The starting design is an antibody Fv, a heavy-chain and a light-chain variable domain, modelled against a DUF222 domain-containing protein from Streptomyces.

Target sequence: MTARGDNKLTPSRLGFEARPVNATQEQTDCSAPTTATMRAAATWFLDQPTLPRHESLKLWHQDLGGFLRHLMPAIEALAADLPENDVPARVAMVGVGEARRRLHEPEAAGLLGEAQRVQRMARSVVALCDHHDALAGMRMCLACDKPIEDGETWLPYDKFSPSGGAAQSGRIHASCASVGRPRR

Starting design: VH: EVQLLESGGGVVQPGGSLRLSCAASGFTFSSQAMNWVRQAPGRGLEWVSAIAGSTGSTYYADSVKGRFTISRDNSKNTLYLQMNSLRAEDTAVYYCAKASAFSQDYVGASIIDYWGQGTLVTVSS VL: DIVMTQSPLSLPVTPGEPASISCRSSQSLLYDDGYSLLDWYLQKPGQSPQLLIYLASDRASGVPDRFSGSGSGTDFTLKISRVEAEDVGVYYCMQGLEPPYTFGQGTRLEIK

Computed backbone of the complex, before any changes:
């Protein structure tokens, strides 16, 4: 395994540093940034009361663009496992399309226009982090309430309603079916 | 299956207070925008308030601004509505509603996809 | 505030016949190129609302294909190709583009 590869784009104003997107981590992304990290950086940028300097905007554009390029394929993979008419998945995929268009917007002529362009990218980062978390939560184990990670073994499961109504249908970890790990 | 169960409704005099709760399950509560929508007896639907998923930013209809406070406890998967200075026109069934928001840093474009069963609030002397 | 206007407000229908409900918004509901934040809900007697159609034309999970939505921008239509007894209730359109989210007045569909 190579040394820790870093696909994270780091916001320059938060002490993060962007890394080239085409730098390779042995074909596997072992140290992808968390949605918590990406959301915090984008939210901090959006909360600033004054316009950043042009040089800062360039660094933020690079960092936020890297976050979007990381989030979009992750969301596409999660949505592909869901029904076509699933509302959270459809909303997430509209958001991916919007982020893709924003990545290709041309640089604006003035500082205000450029700041607004980068702000739109930051809003997409927050939105895609939210979409990712929503879709990952839909892949939760009904027994333990923890995520079923990509590649983990799972079983179909009907959780009985305490009220006597319809069972909740979903998935459980295969290990949760084998006793000793009930989550309620 | 998404489940939303409201509680805390009841009869209260004008000027009184109530706190509504909504127990949520079947989805990642912390990542979804949550809403309160009300329906006066025999009337249509009126949006009351929303709270964003990730930032917790809050929004209110003008008719309740300053009197109602929406909040959430993500550790308990519970949405709240604190209603103060209640008026007769606040009499309604109050629905908890889950939304898929296009952004959770503020409540903007959203699709409300699931509703609770509602809890009745009656404000009368 | 975006005003949502439905018509008709009362819609008596013979079972098996089509039904059509109109919804108009006071402002465009376009979110991006081709999506309108217009949703349709059905509230059956004694029940809470349930989502039927979202993004103007997409059916929610479990909604029969006799329900269809169309329109863009400001003018929208919900159609039921053949009304069944279970379709009785009040239909609401809602704009979800921006708070305050606003509903049409409702269309009460009844069996003649």

Residues are numbered sequentially along each chain, not by an antibody scheme. All structures and binding changes here are computed, and none is measured in the lab.

The heavy-chain CDR-H3 loop and several light-chain residues cover a helical stretch of the target, where Val87, Val91 and Val94 lie alongside the charged Arg90, Glu98 and Arg101. The heavy chain also reaches a second helical patch around target Asp130 and Ala134. Each step alters the parent, meaning the best design so far, and is compared with it.

## Step 1: Heavy-chain 101 and 113, light-chain 54

What is the expected binding outcome of heavy-chain p.Ala101Ile + p.Asp113Glu + light-chain p.Tyr54Met?

Result: Probably greatly diminished binding. The parent stays.

In the parent, heavy-chain Ala101 grazes target Val91 and His131, and heavy-chain Asp113 rests on target Val87. Light-chain Tyr54, a framework residue, lies against target Val87 and Arg90 and hydrogen-bonds to the Asn85 backbone. Methionine lacks that hydroxyl and ring, but the variant cannot be placed reliably, and no single substitution can be blamed.

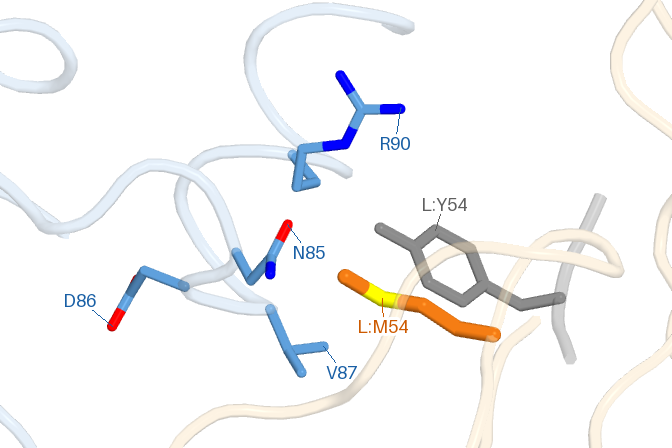
Light-chain p.Tyr54Met near target Asn85, Asp86, Val87 and Arg90, with the old side chain gray, the new one orange and target residues blue. Only one of the repeated predictions is pictured each time, with dashes for its possible hydrogen bonds; only those that persist from model to model count as bonds in the text.

## Step 2: Heavy-chain 54

Is the target predicted to be bound less tightly after heavy-chain p.Ser54Arg?

Result: No, much more tightly in the model. This variant becomes the parent.

In CDR-H2, serine touches target Arg39 and hydrogen-bonds to target Asp130. The pose shifts, and arginine packs against both while forming a salt bridge with Asp130. That charge pairing plausibly outweighs the cost of sitting near the positive Arg39.

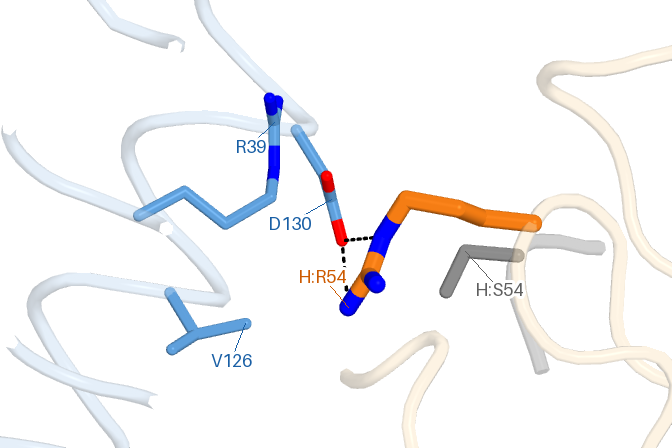
Heavy-chain p.Ser54Arg near target Arg39, Val126 and Asp130, with the old binder laid onto the new pose.

## Step 3: Light-chain 32

How is light-chain p.Asp32Ser expected to bind relative to the parent?

Result: Binding is likely impaired. The parent is kept.

This CDR-L1 aspartate forms a salt bridge with target Arg101, whereas serine offers only a hydrogen bond. The pose moves, and heavy-chain Phe102 gains a backbone hydrogen bond to target His131, apparently too little to replace the charge pair in this setting.

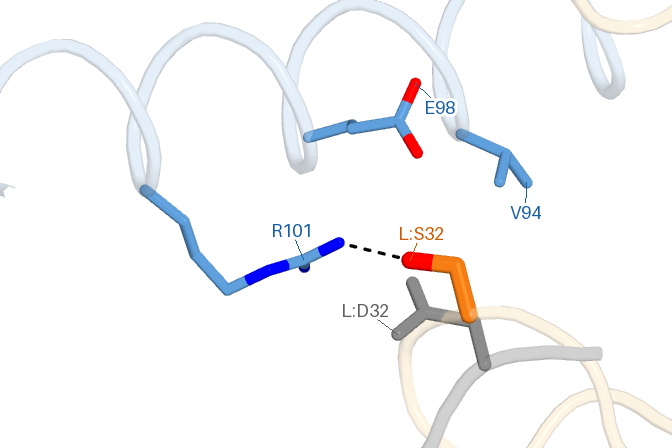
Light-chain p.Asp32Ser near target Val94, Glu98 and Arg101, with the old binder superimposed on the new pose.

## Step 4: Heavy-chain 113, light-chain 35 and 58

What consequence does heavy-chain p.Asp113Glu + light-chain p.Tyr35Phe + p.Asp58Tyr have for predicted binding?

Result: Modelled binding becomes much weaker. The parent stays.

Heavy-chain Glu113 still meets target Val87, and light-chain Phe35 still meets target Val94. In CDR-L2, however, light-chain Tyr58 only brushes target Arg90, where aspartate made a salt bridge. The binder shifts, and heavy-chain Ser31, Arg54 and Ser100 lose packing on target Ala134, Asp130 and Val91, respectively. The missing salt bridge is a plausible cause, though it is not isolated.

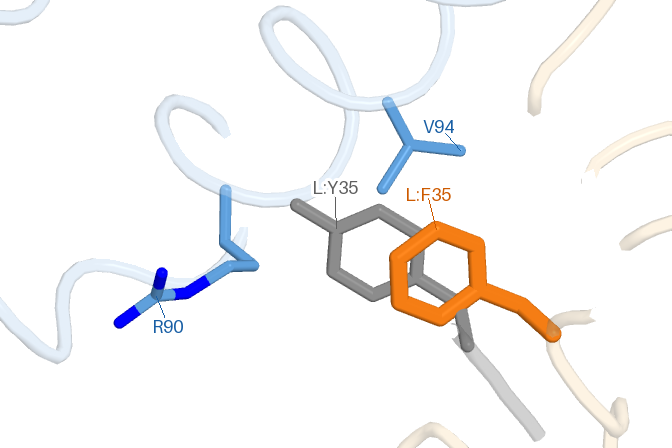
Light-chain p.Tyr35Phe beside target Arg90 and Val94.

## Step 5: Heavy-chain 100

How would you summarise the predicted binding consequence of heavy-chain p.Ser100Thr?

Result: Enhanced binding is expected. The substitution is carried forward.

In CDR-H3, serine touches only target Val91, while threonine also reaches Val87 and Pro88. Its extra methyl group probably suits this nonpolar surface. Heavy-chain Phe102 also gains a backbone hydrogen bond to target His131.

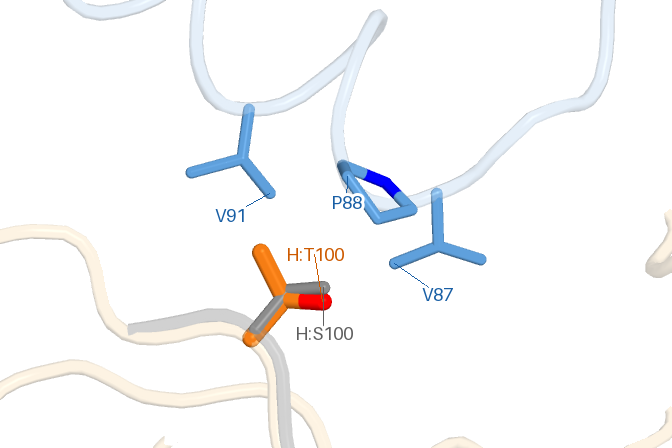
Heavy-chain p.Ser100Thr near target Val87, Pro88 and Val91, with the old binder laid onto the new pose.

## Step 6: Heavy-chain 56, 101 and 102

What is the expected binding outcome of heavy-chain p.Gly56Thr + p.Ala101Ser + p.Phe102Tyr?

Result: Probably sharply diminished binding. The parent is kept.

Heavy-chain Gly56 skims target Gln168, but threonine finds no stable contact. Heavy-chain Ser101 remains as marginal as alanine. Heavy-chain Tyr102 keeps target Val91 and Val94 but loses the backbone bond to His131. In the shifted pose, light-chain Tyr35 gains a hydrogen bond to target Arg90, while heavy-chain Arg54 loses packing on target Asp130. New hydroxyls may be unwelcome beside the valines, but the three effects cannot be separated.

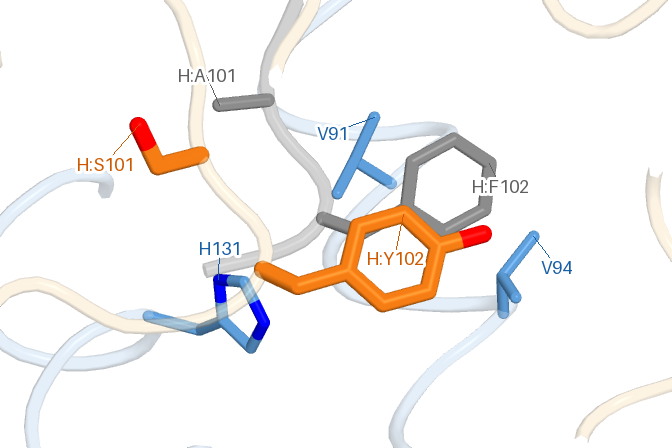
Heavy-chain p.Phe102Tyr and p.Ala101Ser near target Val91, Val94 and His131.

## Step 7: Light-chain 32

Is the present parent, which carries heavy-chain Thr100, expected to bind less tightly after light-chain p.Asp32Ser?

Result: No, about equally tightly in the model. The parent stays.

Light-chain Asp32 now pairs with target Arg101 but also lies near the like-charged Glu98. Serine hydrogen-bonds to both and packs on Glu98, while light-chain Asp33 takes up a salt bridge with Arg101. This compensation may explain the difference from step 3: the same substitution can fare differently in another parent.

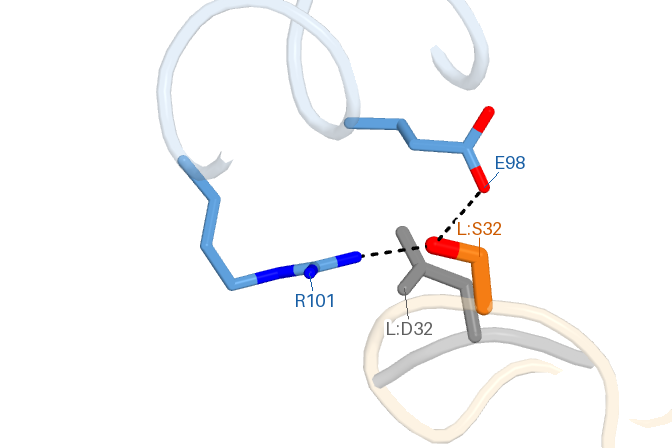
Light-chain p.Asp32Ser beside target Glu98 and Arg101.

## Step 8: Heavy-chain 103, 105 and 107

How is heavy-chain p.Ser103Asp + p.Asp105Thr + p.Val107Phe expected to compare with the parent?

Result: Binding is likely improved. All three substitutions enter the new parent.

In CDR-H3, heavy-chain Asp105 sits near the like-charged target Asp130, and threonine removes that pairing while grazing target Val126. Heavy-chain Asp103 lightly meets target Arg123 and Ala127, where serine had no steady contact. Neither valine nor phenylalanine at 107 holds a contact. Elsewhere, heavy-chain Tyr106 settles against target Arg123, and light-chain Asp33 gains packing and a salt bridge with target Arg101. Relief of repulsion may help, but the credit belongs to the group.

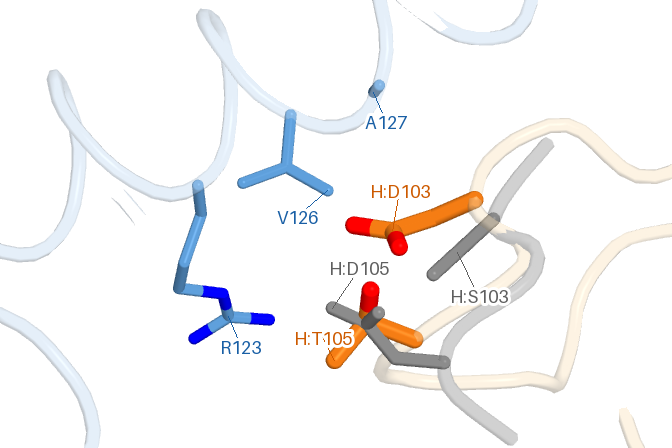
Heavy-chain p.Asp105Thr and p.Ser103Asp near target Arg123, Val126 and Ala127, with the old binder overlaid on the new pose.

## Step 9: Heavy-chain 104

What does heavy-chain p.Gln104Gly do to predicted binding?

Result: Modelled binding becomes weaker. The parent is kept.

Glutamine packs against target Asp130, which glycine hardly reaches. Removing the side chain gives up contact surface and may also loosen CDR-H3.

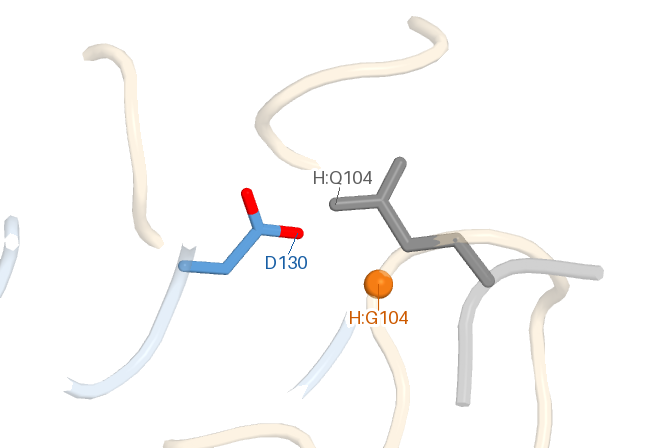
Heavy-chain p.Gln104Gly beside target Asp130.

## Step 10: Light-chain 55

In brief, what is the predicted binding consequence of light-chain p.Leu55Arg?

Result: Greatly reduced binding is expected. The parent stays.

This CDR-L2 leucine lies against target Arg90. The variant has no dependable pose, so its contacts are unknown. A long, positive side chain could both crowd and repel Arg90.

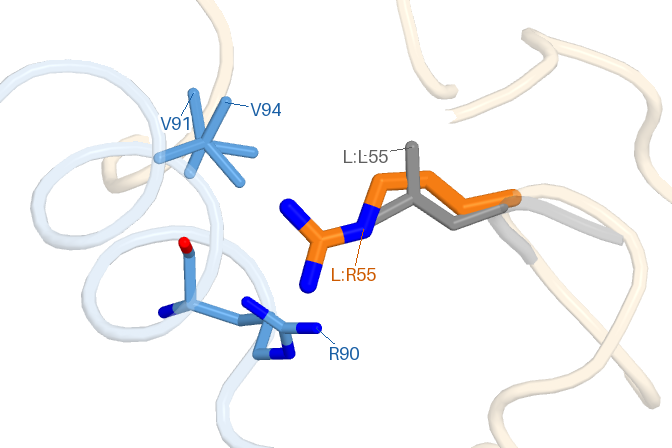
Light-chain p.Leu55Arg near target Arg90, Val91 and Val94, with the variant laid onto the parent's pose.

## Step 11: Heavy-chain 54

What is the expected binding outcome of heavy-chain p.Arg54Gln?

Result: Probably greatly diminished binding. Arginine is retained.

Glutamine still packs on target Asp130, but the salt bridge and the contact with target Arg39 disappear as the pose shifts. A long polar side chain seems insufficient without the charge, even though it avoids repelling Arg39.

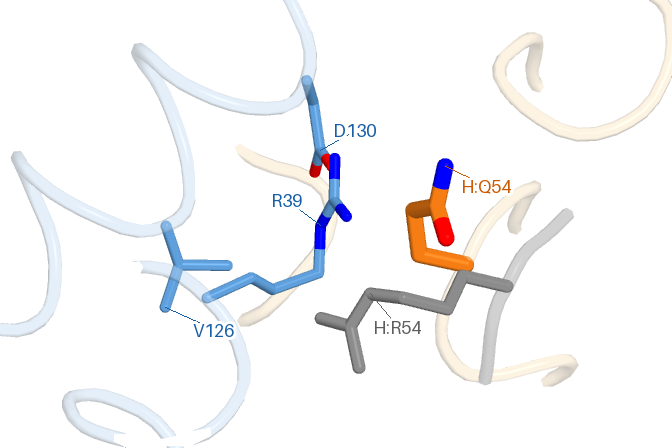
Heavy-chain p.Arg54Gln near target Arg39, Val126 and Asp130.

## Step 12: Light-chain 32

Will the target be bound less tightly, by prediction, after light-chain p.Asp32Tyr?

Result: No, about as tightly in the model. The parent stays.

Tyrosine keeps the packing on target Glu98, shedding both the repulsion there and the salt bridge with target Arg101. These changes may roughly cancel. Light-chain Asp33 loses packing on Arg101 but keeps its own salt bridge.

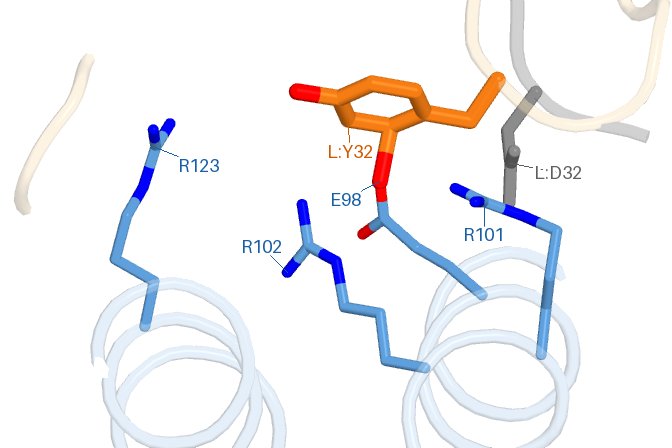
Light-chain p.Asp32Tyr near target Glu98, Arg101, Arg102 and Arg123.

## Step 13: Light-chain 32

How is light-chain p.Asp32Lys expected to bind relative to the parent?

Result: Binding is likely to be severely impaired. The parent is kept.

Lysine trades the salt bridge with target Arg101 for one with target Glu98. The pose shifts, with light-chain Tyr31 losing its packing on target Val94 and light-chain Asp33 its packing on Arg101. A positive charge near Arg101 may displace CDR-L1, costing more than the new pair provides.

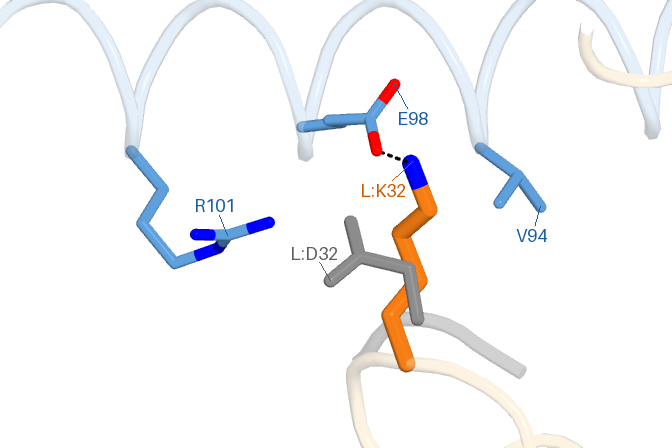
Light-chain p.Asp32Lys near target Val94, Glu98 and Arg101.

## Step 14: Heavy-chain 54

What consequence does heavy-chain p.Arg54Trp have for modelled binding?

Result: Predicted binding becomes far weaker. Arginine stays.

Tryptophan packs on and hydrogen-bonds to target Asp130, but no longer packs on target Arg39, and the pose changes. Serine, glutamine and tryptophan all trail arginine despite their different sizes, which points to the salt bridge as its advantage.

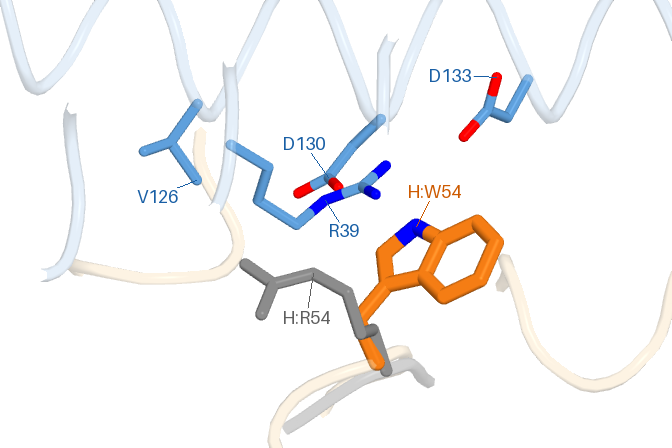
Heavy-chain p.Arg54Trp near target Arg39, Val126, Asp130 and Asp133.

## Step 15: Light-chain 54

How would you sum up the predicted binding consequence of light-chain p.Tyr54Ala?

Result: Sharply reduced binding is expected. The parent is kept.

Alanine can neither cover target Val87 and Arg90 as the ring does nor hydrogen-bond to the Asn85 backbone. No reliable pose emerges. This framework tyrosine appears to be an anchor, and its loss may also have contributed in step 1.

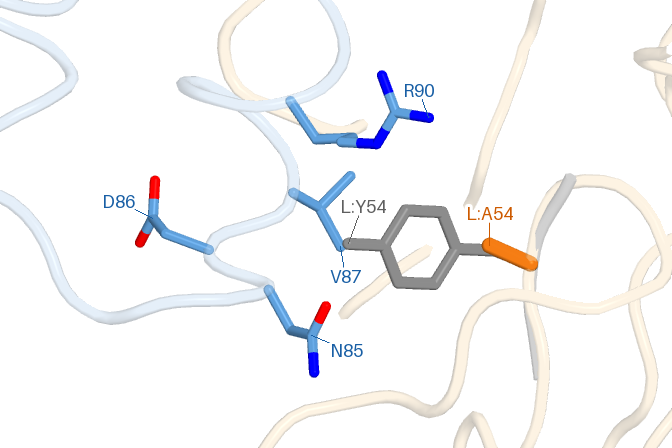
Light-chain p.Tyr54Ala near target Asn85, Asp86, Val87 and Arg90, with the variant superimposed on the parent's pose.

## Step 16: Heavy-chain 113

What is the expected binding outcome of heavy-chain p.Asp113His?

Result: Probably unchanged binding. The parent stays.

Histidine keeps aspartate's contact with target Val87 and adds Pro88 in a shifted pose. The negative charge seems dispensable against this nonpolar patch, and the extra contact brings no evident gain.

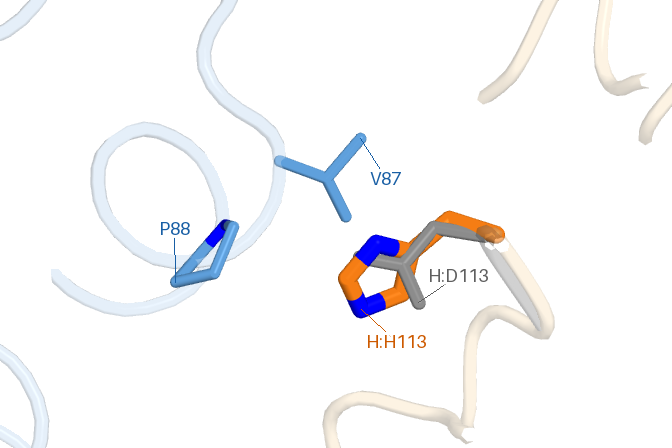
Heavy-chain p.Asp113His near target Val87 and Pro88, with the old binder laid onto the new pose.

## Step 17: Heavy-chain 102 and 106, light-chain 35

Is the target predicted to be bound less tightly after heavy-chain p.Phe102Trp + p.Tyr106Arg + light-chain p.Tyr35Leu?

Result: Yes, far less tightly in the model. The parent is kept.

Three aromatic contacts change together: heavy-chain Phe102 on target Val91 and Val94, heavy-chain Tyr106 on target Arg123, and light-chain Tyr35 on target Arg90 and Val94. Tryptophan might crowd the valines, arginine might repel Arg123, and leucine offers less flat surface. Without a trustworthy pose or single variants, these remain possibilities.

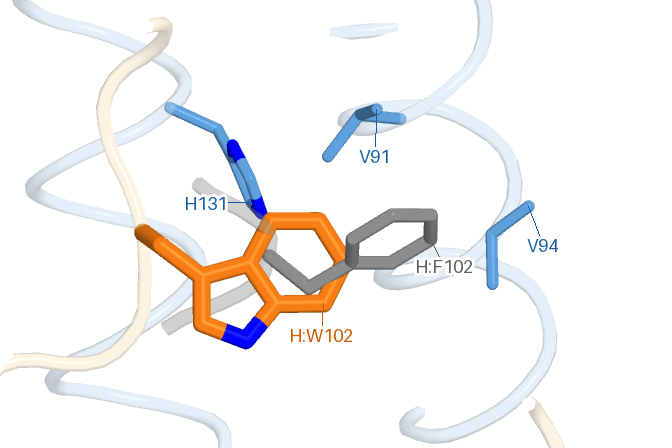
Heavy-chain p.Phe102Trp near target Val91, Val94 and His131.

## What the predictions favor

The best design comes from step 8 and carries heavy-chain p.Ser54Arg + p.Ser100Thr + p.Ser103Asp + p.Asp105Thr + p.Val107Phe, with the light chain unchanged. Its interface is confidently modelled, and it is predicted to bind far better than the starting design.

Final design: VH: EVQLLESGGGVVQPGGSLRLSCAASGFTFSSQAMNWVRQAPGRGLEWVSAIAGRTGSTYYADSVKGRFTISRDNSKNTLYLQMNSLRAEDTAVYYCAKATAFDQTYFGASIIDYWGQGTLVTVSS VL: DIVMTQSPLSLPVTPGEPASISCRSSQSLLYDDGYSLLDWYLQKPGQSPQLLIYLASDRASGVPDRFSGSGSGTDFTLKISRVEAEDVGVYYCMQGLEPPYTFGQGTRLEIK

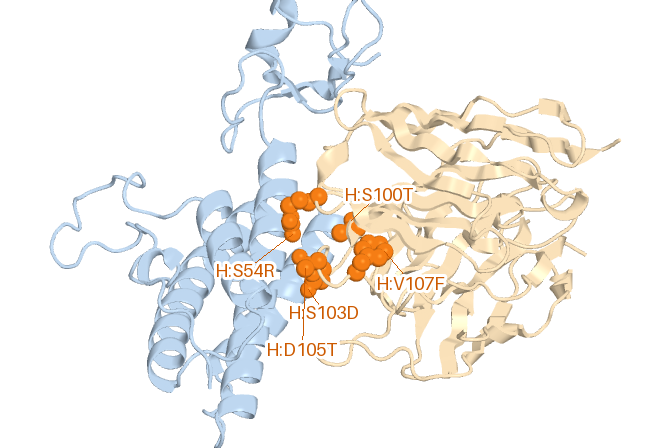
The whole final complex, with the target pale blue, the binder pale orange and side chains that differ from the start as orange spheres.

At target Asp130, the predictions favor a salt bridge from arginine at heavy-chain 54, supported by packing from heavy-chain Gln104. They also favor the CDR-H3 group in which heavy-chain 105 loses its negative charge, although that change is never tested alone.

The nonpolar strip of target Val87, Pro88, Val91 and Val94 is best served by close packing. Threonine beats serine at heavy-chain 100, and light-chain 54 favors tyrosine, with both a ring and a hydroxyl. Heavy-chain Phe102 and light-chain Tyr35 also cover the strip, but are only replaced in combinations. Heavy-chain 113 accepts aspartate or histidine.

Around target Arg90 and Arg101, the predictions favor neutral or acidic partners: light-chain Leu55 and Asp58 at the first, and Asp32 and Asp33 at the second. Light-chain 32 tolerates serine or tyrosine in the variants where Asp33 pairs with Arg101. The changes to avoid are positive charges at light-chain 32 or 55, neutral replacements for heavy-chain Arg54, and stripping the side chain from light-chain Tyr54 or heavy-chain Gln104.